# Fitting a nanobody to a DUF4258 protein

How can a binder cover a surface where acidic, basic and nonpolar side chains lie close together? This site, on a DUF4258 domain-containing protein from Rhodospirillales, spans a helix, nearby strands and a short loop. Burying its nonpolar parts risks stripping water from polar groups that then need new partners.

Target sequence, possibly a single domain of the protein: MYEDEAETIRTMMRARARIIYSKHADRERMPEREITDRDVRTVLETCLEITQIRENDQGPVWSVEGHDLDGRRLRICVAVKARRNIVIVVTTIELK

Starting nanobody: EVQLVESGGGLVQAGGSLRLSCVASGIITRRSILAWYRQPPGNERDWVATIVVKITEYADSVKGRFTVSRDNAKNTLYLQMNSLEPEDTATYYCWDQNRKIWGQGTLVTVSS

Co-folded model of the target and the binder:
Amino acid sequence: MYEDEAETIRTMMRARARIIYSKHADRERMPEREITDRDVRTVLETCLEITQIRENDQGPVWSVEGHDLDGRRLRICVAVKARRNIVIVVTTIELK
Amino acid sequence: EVQLVESGGGLVQAGGSLRLSCVASGIITRRSILAWYRQPPGNERDWVATIVVKITEYADSVKGRFTVSRDNAKNTLYLQMNSLEPEDTATYYCWDQNRKIWGQGTLVTVSS
């Protein structure tokens, strides 16, 4: 569905994108689900698919889905900054 | 070795259009982060646009007037420049972020 966007994430991660976490992701969602930076990086690097792109006040937010190292299915909602190769993690969600 | 070669620069009147090309001579990854920069006379090199796959970003000064694109089959990066202004006068460079290489540049002069 969003294959160009999925390939964009994979390309940025292959180019060693810097990951920046919002306070919400870092202080609330990731601890609640025991989601680590390594889990997030694994999901982004493999980027199984992007299921949704949603506009908010600060631009589009991409829902990246994939599996962490333990096999959990996660949704990592990100904003991308292509010029500086930055991926901003807005929130994380554990899926069933 | 891999080289980037820009072309399409020249003299154009304000309001006109030009299309720049950047061709890689050699093996280039199809999944590179590619960009255009420009260096106005006597100034530093400024960012113009970036493309990753088909996702694009533009400097505010060119947004709506310039379009970056790529043709992976031809290993070519393009910059379509419309509604050119004298302030767009610069040497334009392509940049491959993955390989950290610059092209040689192509001069664009916009006369009033």
């Amino acid at each position: 569905m969003y294959e160009d966007e999925a390939e964009t994430i994979r390309t940025m991660m292959r180019a060693r994108a810097r990951i920046i976490y919002s306070k919400h992701a870092d202080r609330e969602r990731m601890p609640e689900r025991e989601i680590t930076d390594r889990d997030v990086r694994t999901v982004l690097e493999t980027c199984l698919e992007i299921t949704q792109i949603r506009e908010n006040d600060q631009g589009p937010v991409w829902s990246v889905e994939g599996h962490d190292l333990d096999g959990r299915r996660l949704r990592i909602c990100v904003a991308v900054k292509a010029r500086r190769n930055i991926v901003i993690v807005v929130t994380t969600i554990e899926l069933k | 070795e891999v080289q980037l070669v820009e072309s399409g620069g020249g003299l154009v009147q304000a309001g006109g259009s030009l299309r720049l090309s950047c061709v890689a001579s050699g093996i280039i990854t199809r999944r590179s982060i590619l960009a255009w920069y420009r260096q106005p006379p006597g100034n530093e090199r400024d960012w113009v646009a970036t493309i990753v796959v088909k996702i694009t970003e533009y400097a505010d000064s060119v947004k709506g007037r310039f379009t970056v694109s790529r043709d992976n089959a031809k290993n070519t990066l393009y910059l379509q420049m419309n509604s050119l202004e004298p302030e767009d006068t610069a040497t334009y460079y392509c940049w491959d972020q993955n390989r950290k290489i610059w092209g040689q540049g192509t001069l664009v002069t916009v006369s009033s």

Residues are numbered sequentially along each chain, without an antibody numbering scheme. All structures and binding effects here are a model's predictions, and none has been measured. Each candidate mutates the running best, initially the starting nanobody, and is compared with it.

## CDR1 and CDR2 across the site

Is the candidate carrying R31V and E57S predicted to be a tighter or a looser binder? Much looser, with no reliable placement on the target. In the starting design, the binder's Arg31 forms a salt bridge with the target's Glu7, while its Glu57 hydrogen-bonds to the target backbone at Ala82 and Arg83. Valine cannot form that bridge and serine probably falls short of the loop, but their effects cannot be separated.

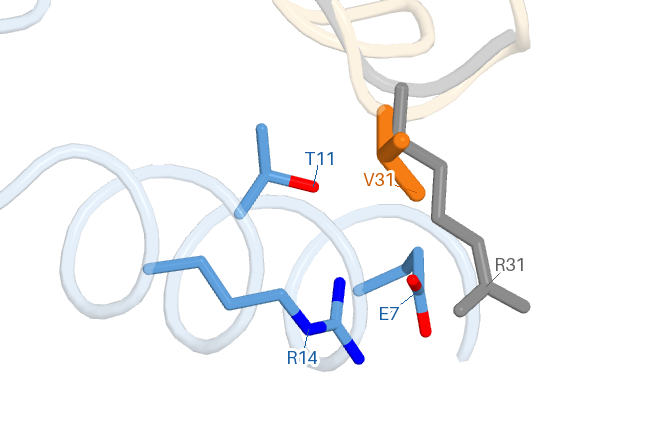
R31V near the target's Glu7, Thr11 and Arg14, with the old side chain gray, the new one orange and target residues blue. These views use one predicted model apiece and draw its polar contacts as dashes; only those that persist from model to model count as bonds in the text.

Is predicted binding lost with I33V and T50M? Yes, it declines sharply, and the model finds no convincing complex. The binder's Ile33 normally touches the target's Asn85, and its Thr50 rests against the target's Ala82 and Arg83. Shortening the first may open a gap, while lengthening the second may crowd the loop.

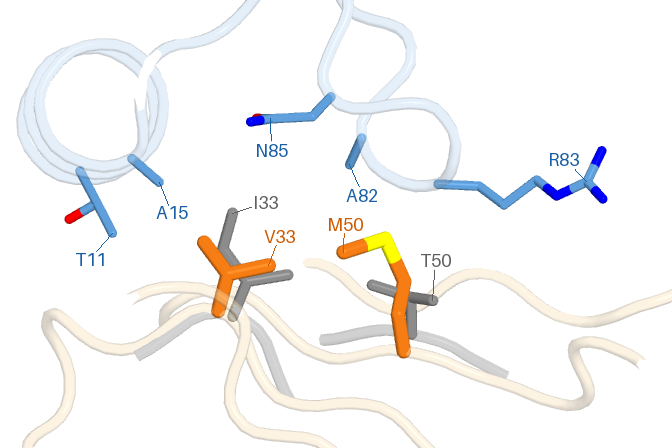
T50M and I33V with the target's Thr11, Ala15, Ala82, Arg83 and Asn85.

Assume V53E and E57I are introduced. Is binding predicted to drop? Yes, steeply, again without a dependable docking. The binder's Val53 lies against the target's Asp4, Glu7 and Thr8, where an added acid could be repelled. Isoleucine at binder position 57 also has no side-chain group for hydrogen bonding.

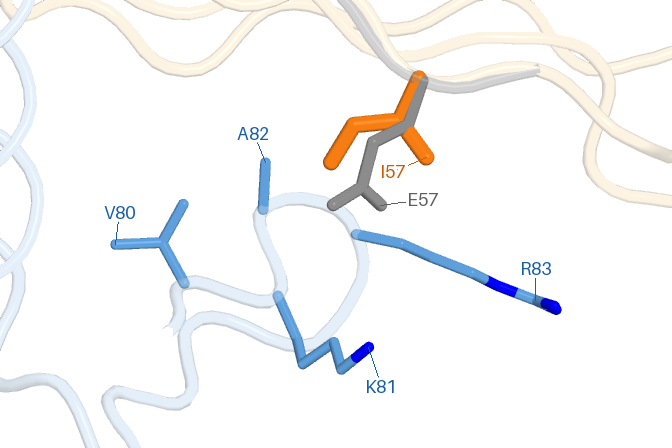
E57I overlaid on the earlier pose, beside the target's Val80 through Arg83.

Do R31G and R99T make the modelled binding tighter or looser? Tighter, so this candidate becomes the running best. The binder's Gly31 merely grazes the target's Thr11, and binder position 99 has no steady contact before or after. The salt bridge to the target's Glu7 is evidently dispensable. Arg31 also sat near the target's Arg14, so relief of repulsion may help, although R99T could contribute.

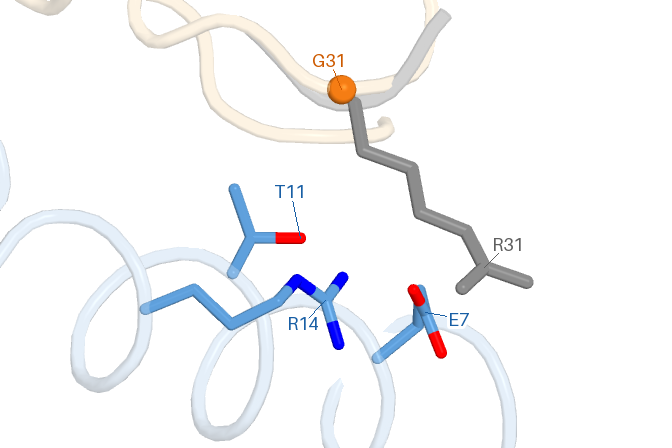
R31G beside the target's Glu7, Thr11 and Arg14.

Is binding expected to suffer with V52G and I55S? Yes, severely. The binder's Val52 and Ile55 together cover the target's Glu5, Thr8, Thr11 and Trp62. The candidate docks differently, with Ser55 hydrogen-bonding to the target's Glu34 and Gly52 just brushing it. Removing so much nonpolar surface probably leaves too little to hold the original orientation.

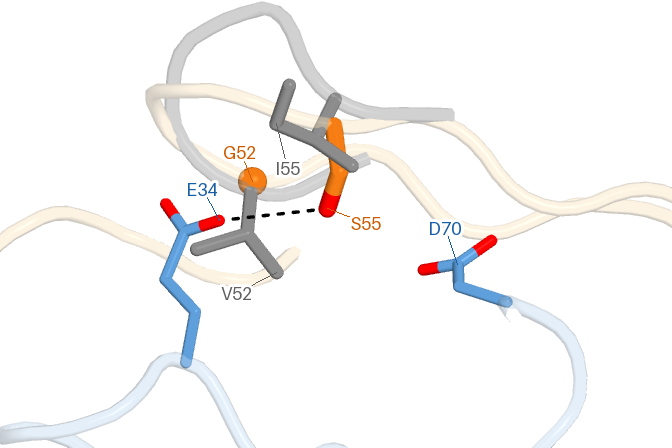
I55S and V52G near the target's Glu34 and Asp70, with the earlier binder overlaid on this candidate's pose.

## The helix face and the adjoining loop

Suppose I33F and Q97Y are made. Is binding predicted to fall? No, it is predicted to rise, and both mutations are kept. The binder's Phe33 retains isoleucine's contacts with the target's Met12 and Asn85 and extends to Thr11 and Ala15. Where the binder's Gln97 only skimmed Asn85, Tyr97 packs against the target's Arg83 and Asn85 and hydrogen-bonds to the Arg83 backbone.

Both rings plausibly fill space that was poorly used. The binder's Lys54 also gains a salt bridge to the target's Asp4, although some CDR2 contacts lapse, including Val52's backbone hydrogen bond to the target's Thr8.

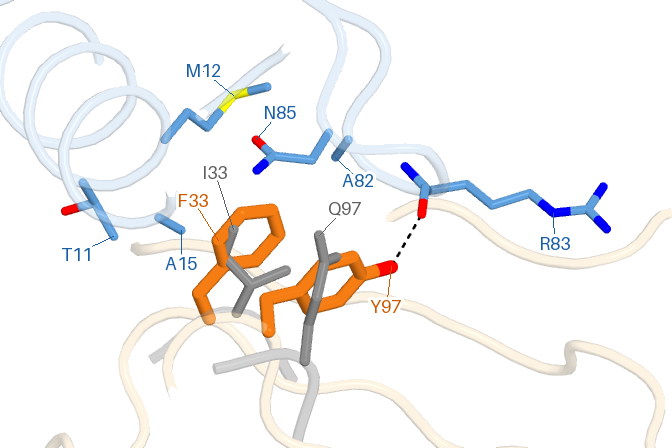
I33F and Q97Y among the target's Thr11, Met12, Ala15, Ala82, Arg83 and Asn85.

Relative to the new running best, is the F33L and T50V candidate predicted to bind more tightly or more loosely? More loosely. The binder's Val50 keeps threonine's contacts with the target's loop, but Leu33 leaves the target's helix and touches only Asn85. That points to the missing ring, though the loss of threonine's hydroxyl may also matter.

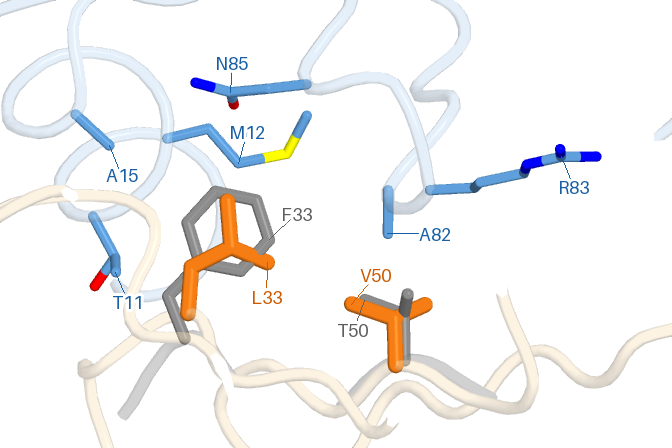
F33L and T50V with the target's Thr11, Met12, Ala15, Ala82, Arg83 and Asn85.

Does predicted binding weaken with F33I and I55A? Yes, it declines. Like leucine, the binder's Ile33 reaches only the target's Asn85, while Ala55 keeps just a faint touch on the target's Trp62 and Thr8. The binder's Tyr97 also loses hold of the target's Arg83, suggesting that these contacts support one another.

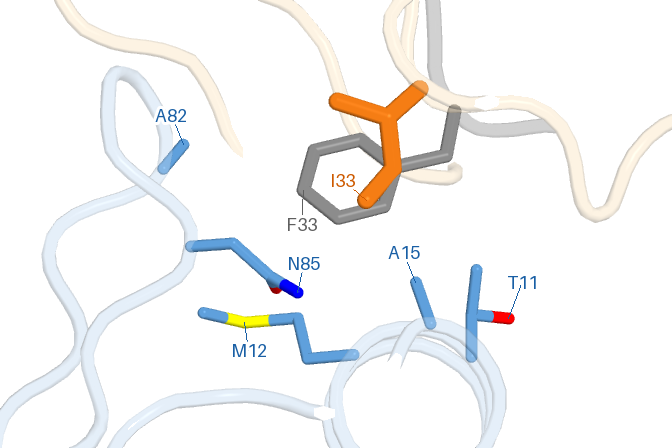
F33I near the target's Thr11, Met12, Ala15, Ala82 and Asn85.

If F33E and I55Y are introduced, is binding predicted to drop? Yes, greatly, and no trustworthy pose emerges. Glutamate puts a charge where the binder's Phe33 meets the target's nonpolar Met12 and Ala15, which is probably costly. Tyrosine adds bulk where the binder's Ile55 meets the target's Trp62, but this pairing cannot reveal its own effect.

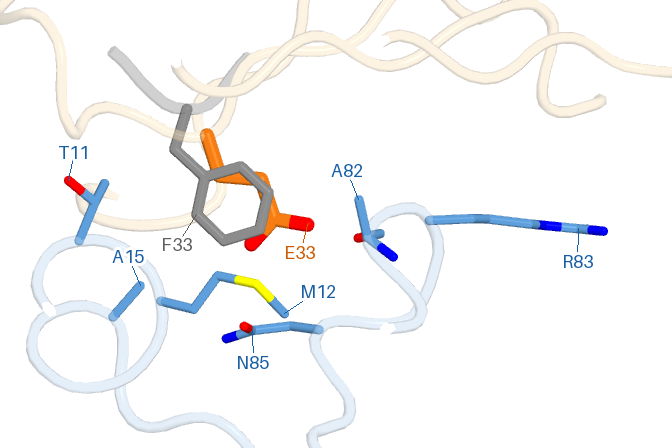
F33E overlaid on the earlier pose, near the target's Thr11, Met12, Ala15 and Asn85.

## CDR3 and its partners

Is the E57D and Y97W candidate computed to be tighter or looser? Neither; it roughly matches the running best, which stays in place. The binder's shorter Asp57 loses steady contact with the target. Trp97 gives up tyrosine's hydrogen bond but packs against the target's Arg84 and Asn85. The broad ring may offset the losses, or those hydrogen bonds may be worth less than they appear.

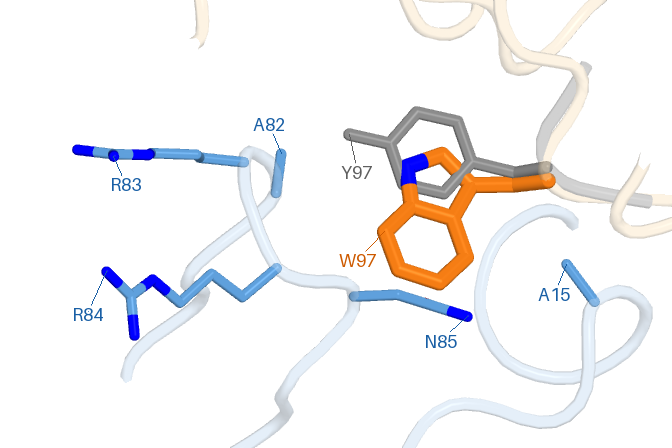
Y97W beside the target's Ala15 and Ala82 through Asn85.

Is binding lost in the model with V52L and Y97Q? Yes, to a large degree. The binder's Leu52 adds the target's Met12 to valine's contacts with Thr8 and Thr11. Gln97, however, only skims the target's Ala15 and Asn85. Losing tyrosine's grip on the loop is a likely cost, and leucine may also crowd the helix.

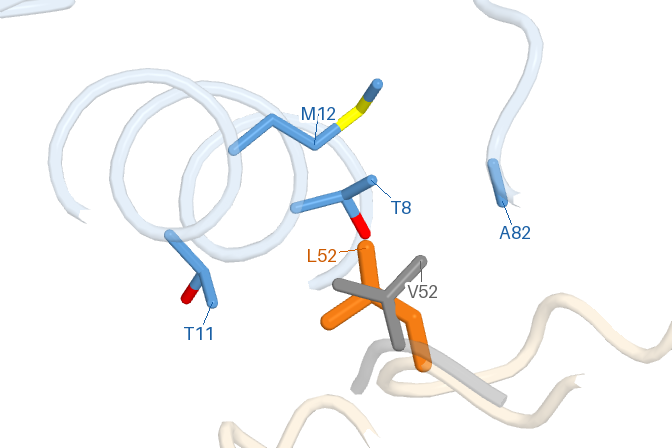
V52L with the target's Thr8, Thr11, Met12 and Ala82.

Assume T50S and Y97L are made. Is binding expected to drop? Yes, sharply, and the binder's position becomes uncertain. The binder's Thr50 and Tyr97 both lean on the target's Arg83. Serine removes a methyl group and leucine lacks both ring and hydroxyl, so the loop may lose support from both sides.

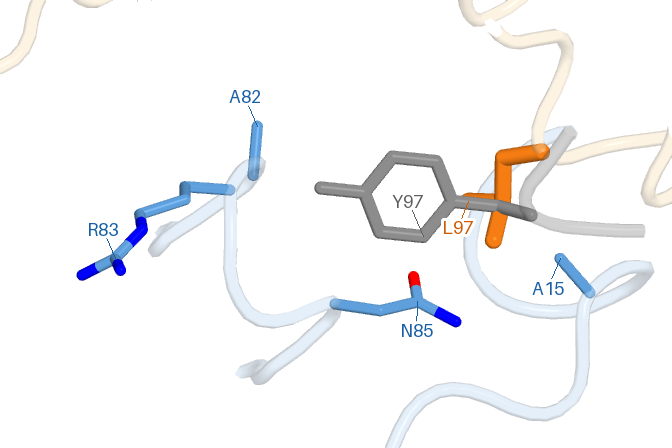
Y97L near the target's Ala15, Ala82, Arg83 and Asn85.

Would S32G and Y97D give tighter or looser predicted binding? Far looser. The binder's Gly32 grazes the target's Thr11 much as serine does, but Asp97 makes no lasting contact despite the target's nearby arginines. The binder's Lys54 salt bridge and some helix packing disappear too. Opposite charge seems a poor substitute for reach, although glycine may also loosen CDR1.

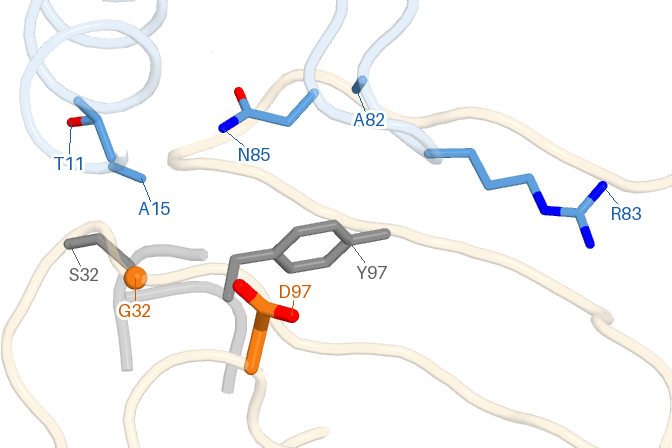
Y97D and S32G with the target's Thr11, Ala15, Ala82, Arg83 and Asn85.

Is predicted affinity lost with V52I and Y97F? Yes, it falls. The binder's Ile52 gains the target's Met12, and its Lys100 finds the target's Ala15 backbone. Phe97 keeps the target's Asn85 but loses Arg83, while the binder's Thr50 and Glu57 each give up a loop contact. Tyrosine's hydroxyl may help seat the ring, or the larger residue at 52 may disturb the fit.

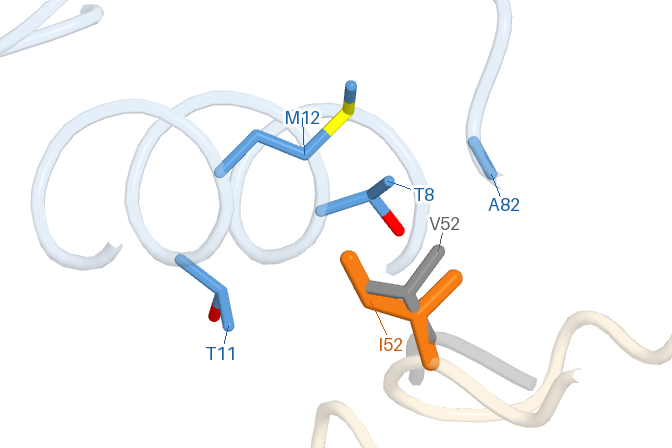
V52I beside the target's Thr8, Thr11, Met12 and Ala82.

## CDR2 along the strands and helix

Suppose S32I and I55Y are introduced. Is binding predicted to drop? No, it is predicted to rise, making this candidate the running best. The binder's Ile32 trades serine's faint touch for no steady contact. Tyr55 extends isoleucine's packing on the target's Trp62 to Val80 and Ala82, a nonpolar patch suited to a ring. The binder's Glu57 regains the target's Lys81, while Thr50 loses Arg83.

Tyr55 is the likelier contributor, though Ile32 could shape CDR1. Its success here suggests that F33E drove the earlier setback involving I55Y.

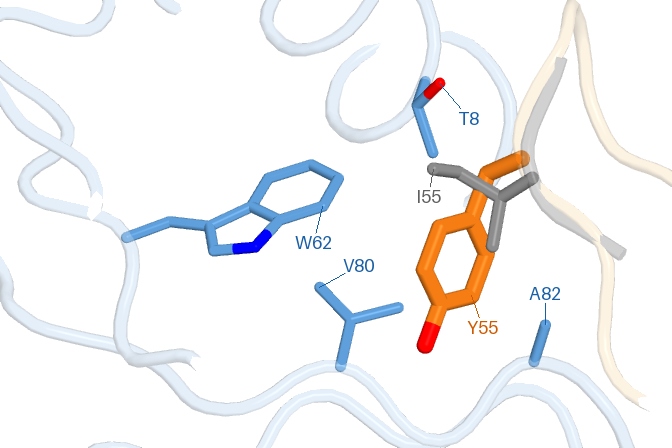
I55Y with the target's Thr8, Trp62, Val80 and Ala82.

Is the V53H and Y97M candidate predicted to bind more tightly or more loosely? Much more loosely, and the pose shifts. The binder's His53 hydrogen-bonds to the target's Asp4 but loses valine's contact with Thr8. Met97 only brushes the target's Arg83 and Asn85, and cannot reproduce tyrosine's hydrogen bonds to the loop backbone. The new polar contact apparently does not repay these losses.

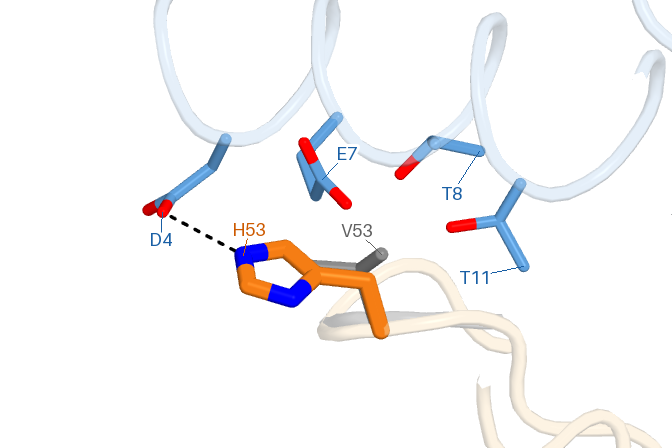
V53H beside the target's Asp4, Glu7, Thr8 and Thr11.

Does modelled binding suffer with V52H and N98G? Yes, heavily, with no credible complex. Histidine may be too bulky and polar for the spot where the binder's Val52 meets the target's Thr8 and Thr11. The binder's Asn98 only grazes the target's Arg14 and Ala15, but glycine could make CDR3 more flexible.

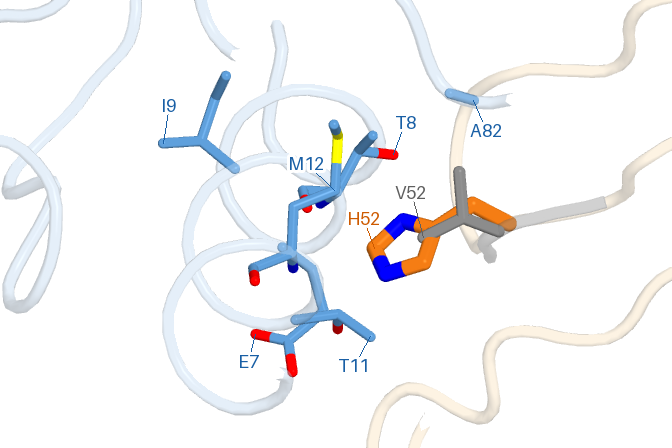
V52H overlaid on the earlier pose, near the target's Glu7, Thr8, Thr11 and Met12.

## The assembled interface

The best design overall carries R31G, S32I, I33F, I55Y, Q97Y and R99T. It is predicted to bind far better than the starting nanobody, with a confidently modelled interface.

Its sequence: EVQLVESGGGLVQAGGSLRLSCVASGIITRGIFLAWYRQPPGNERDWVATIVVKYTEYADSVKGRFTVSRDNAKNTLYLQMNSLEPEDTATYYCWDYNTKIWGQGTLVTVSS

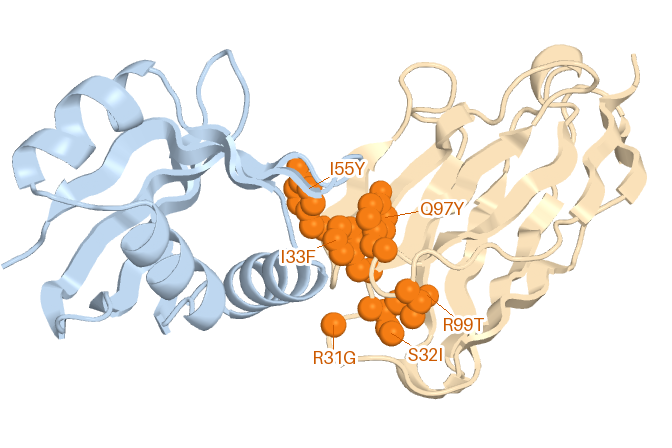
The final complex, with the target pale blue, the binder pale orange and side chains that differ from the start shown as orange spheres.

## What this target wants

Because mutations come in pairs, preferences at single positions remain inferences. The predictions favor aromatic side chains at three binder positions. Phe33 spans the target's Thr11, Met12, Ala15 and Asn85, and Tyr55 covers its Trp62, Val80 and Ala82. Tyr97 packs against the target's Arg83 and Asn85 while hydrogen-bonding to the loop backbone; tryptophan there appears tolerable alongside E57D.

Around these rings, the predictions favor keeping the binder's compact Val52 and Val53 on the helix, Lys54 opposite the target's Asp4, and Trp47, Thr50 and Glu57 along the loop. Glu57's hydrogen bonds may be replaceable, and the binder needs no arginine at 31.

The predictions argue against acids at binder positions 33, 53 and 97, non-aromatic residues at 33 or 97, very small ones at 55, and either shrinking or enlarging Val52. Overall, they favor broad, well-seated packing, with polar groups placed where they can reach a partner.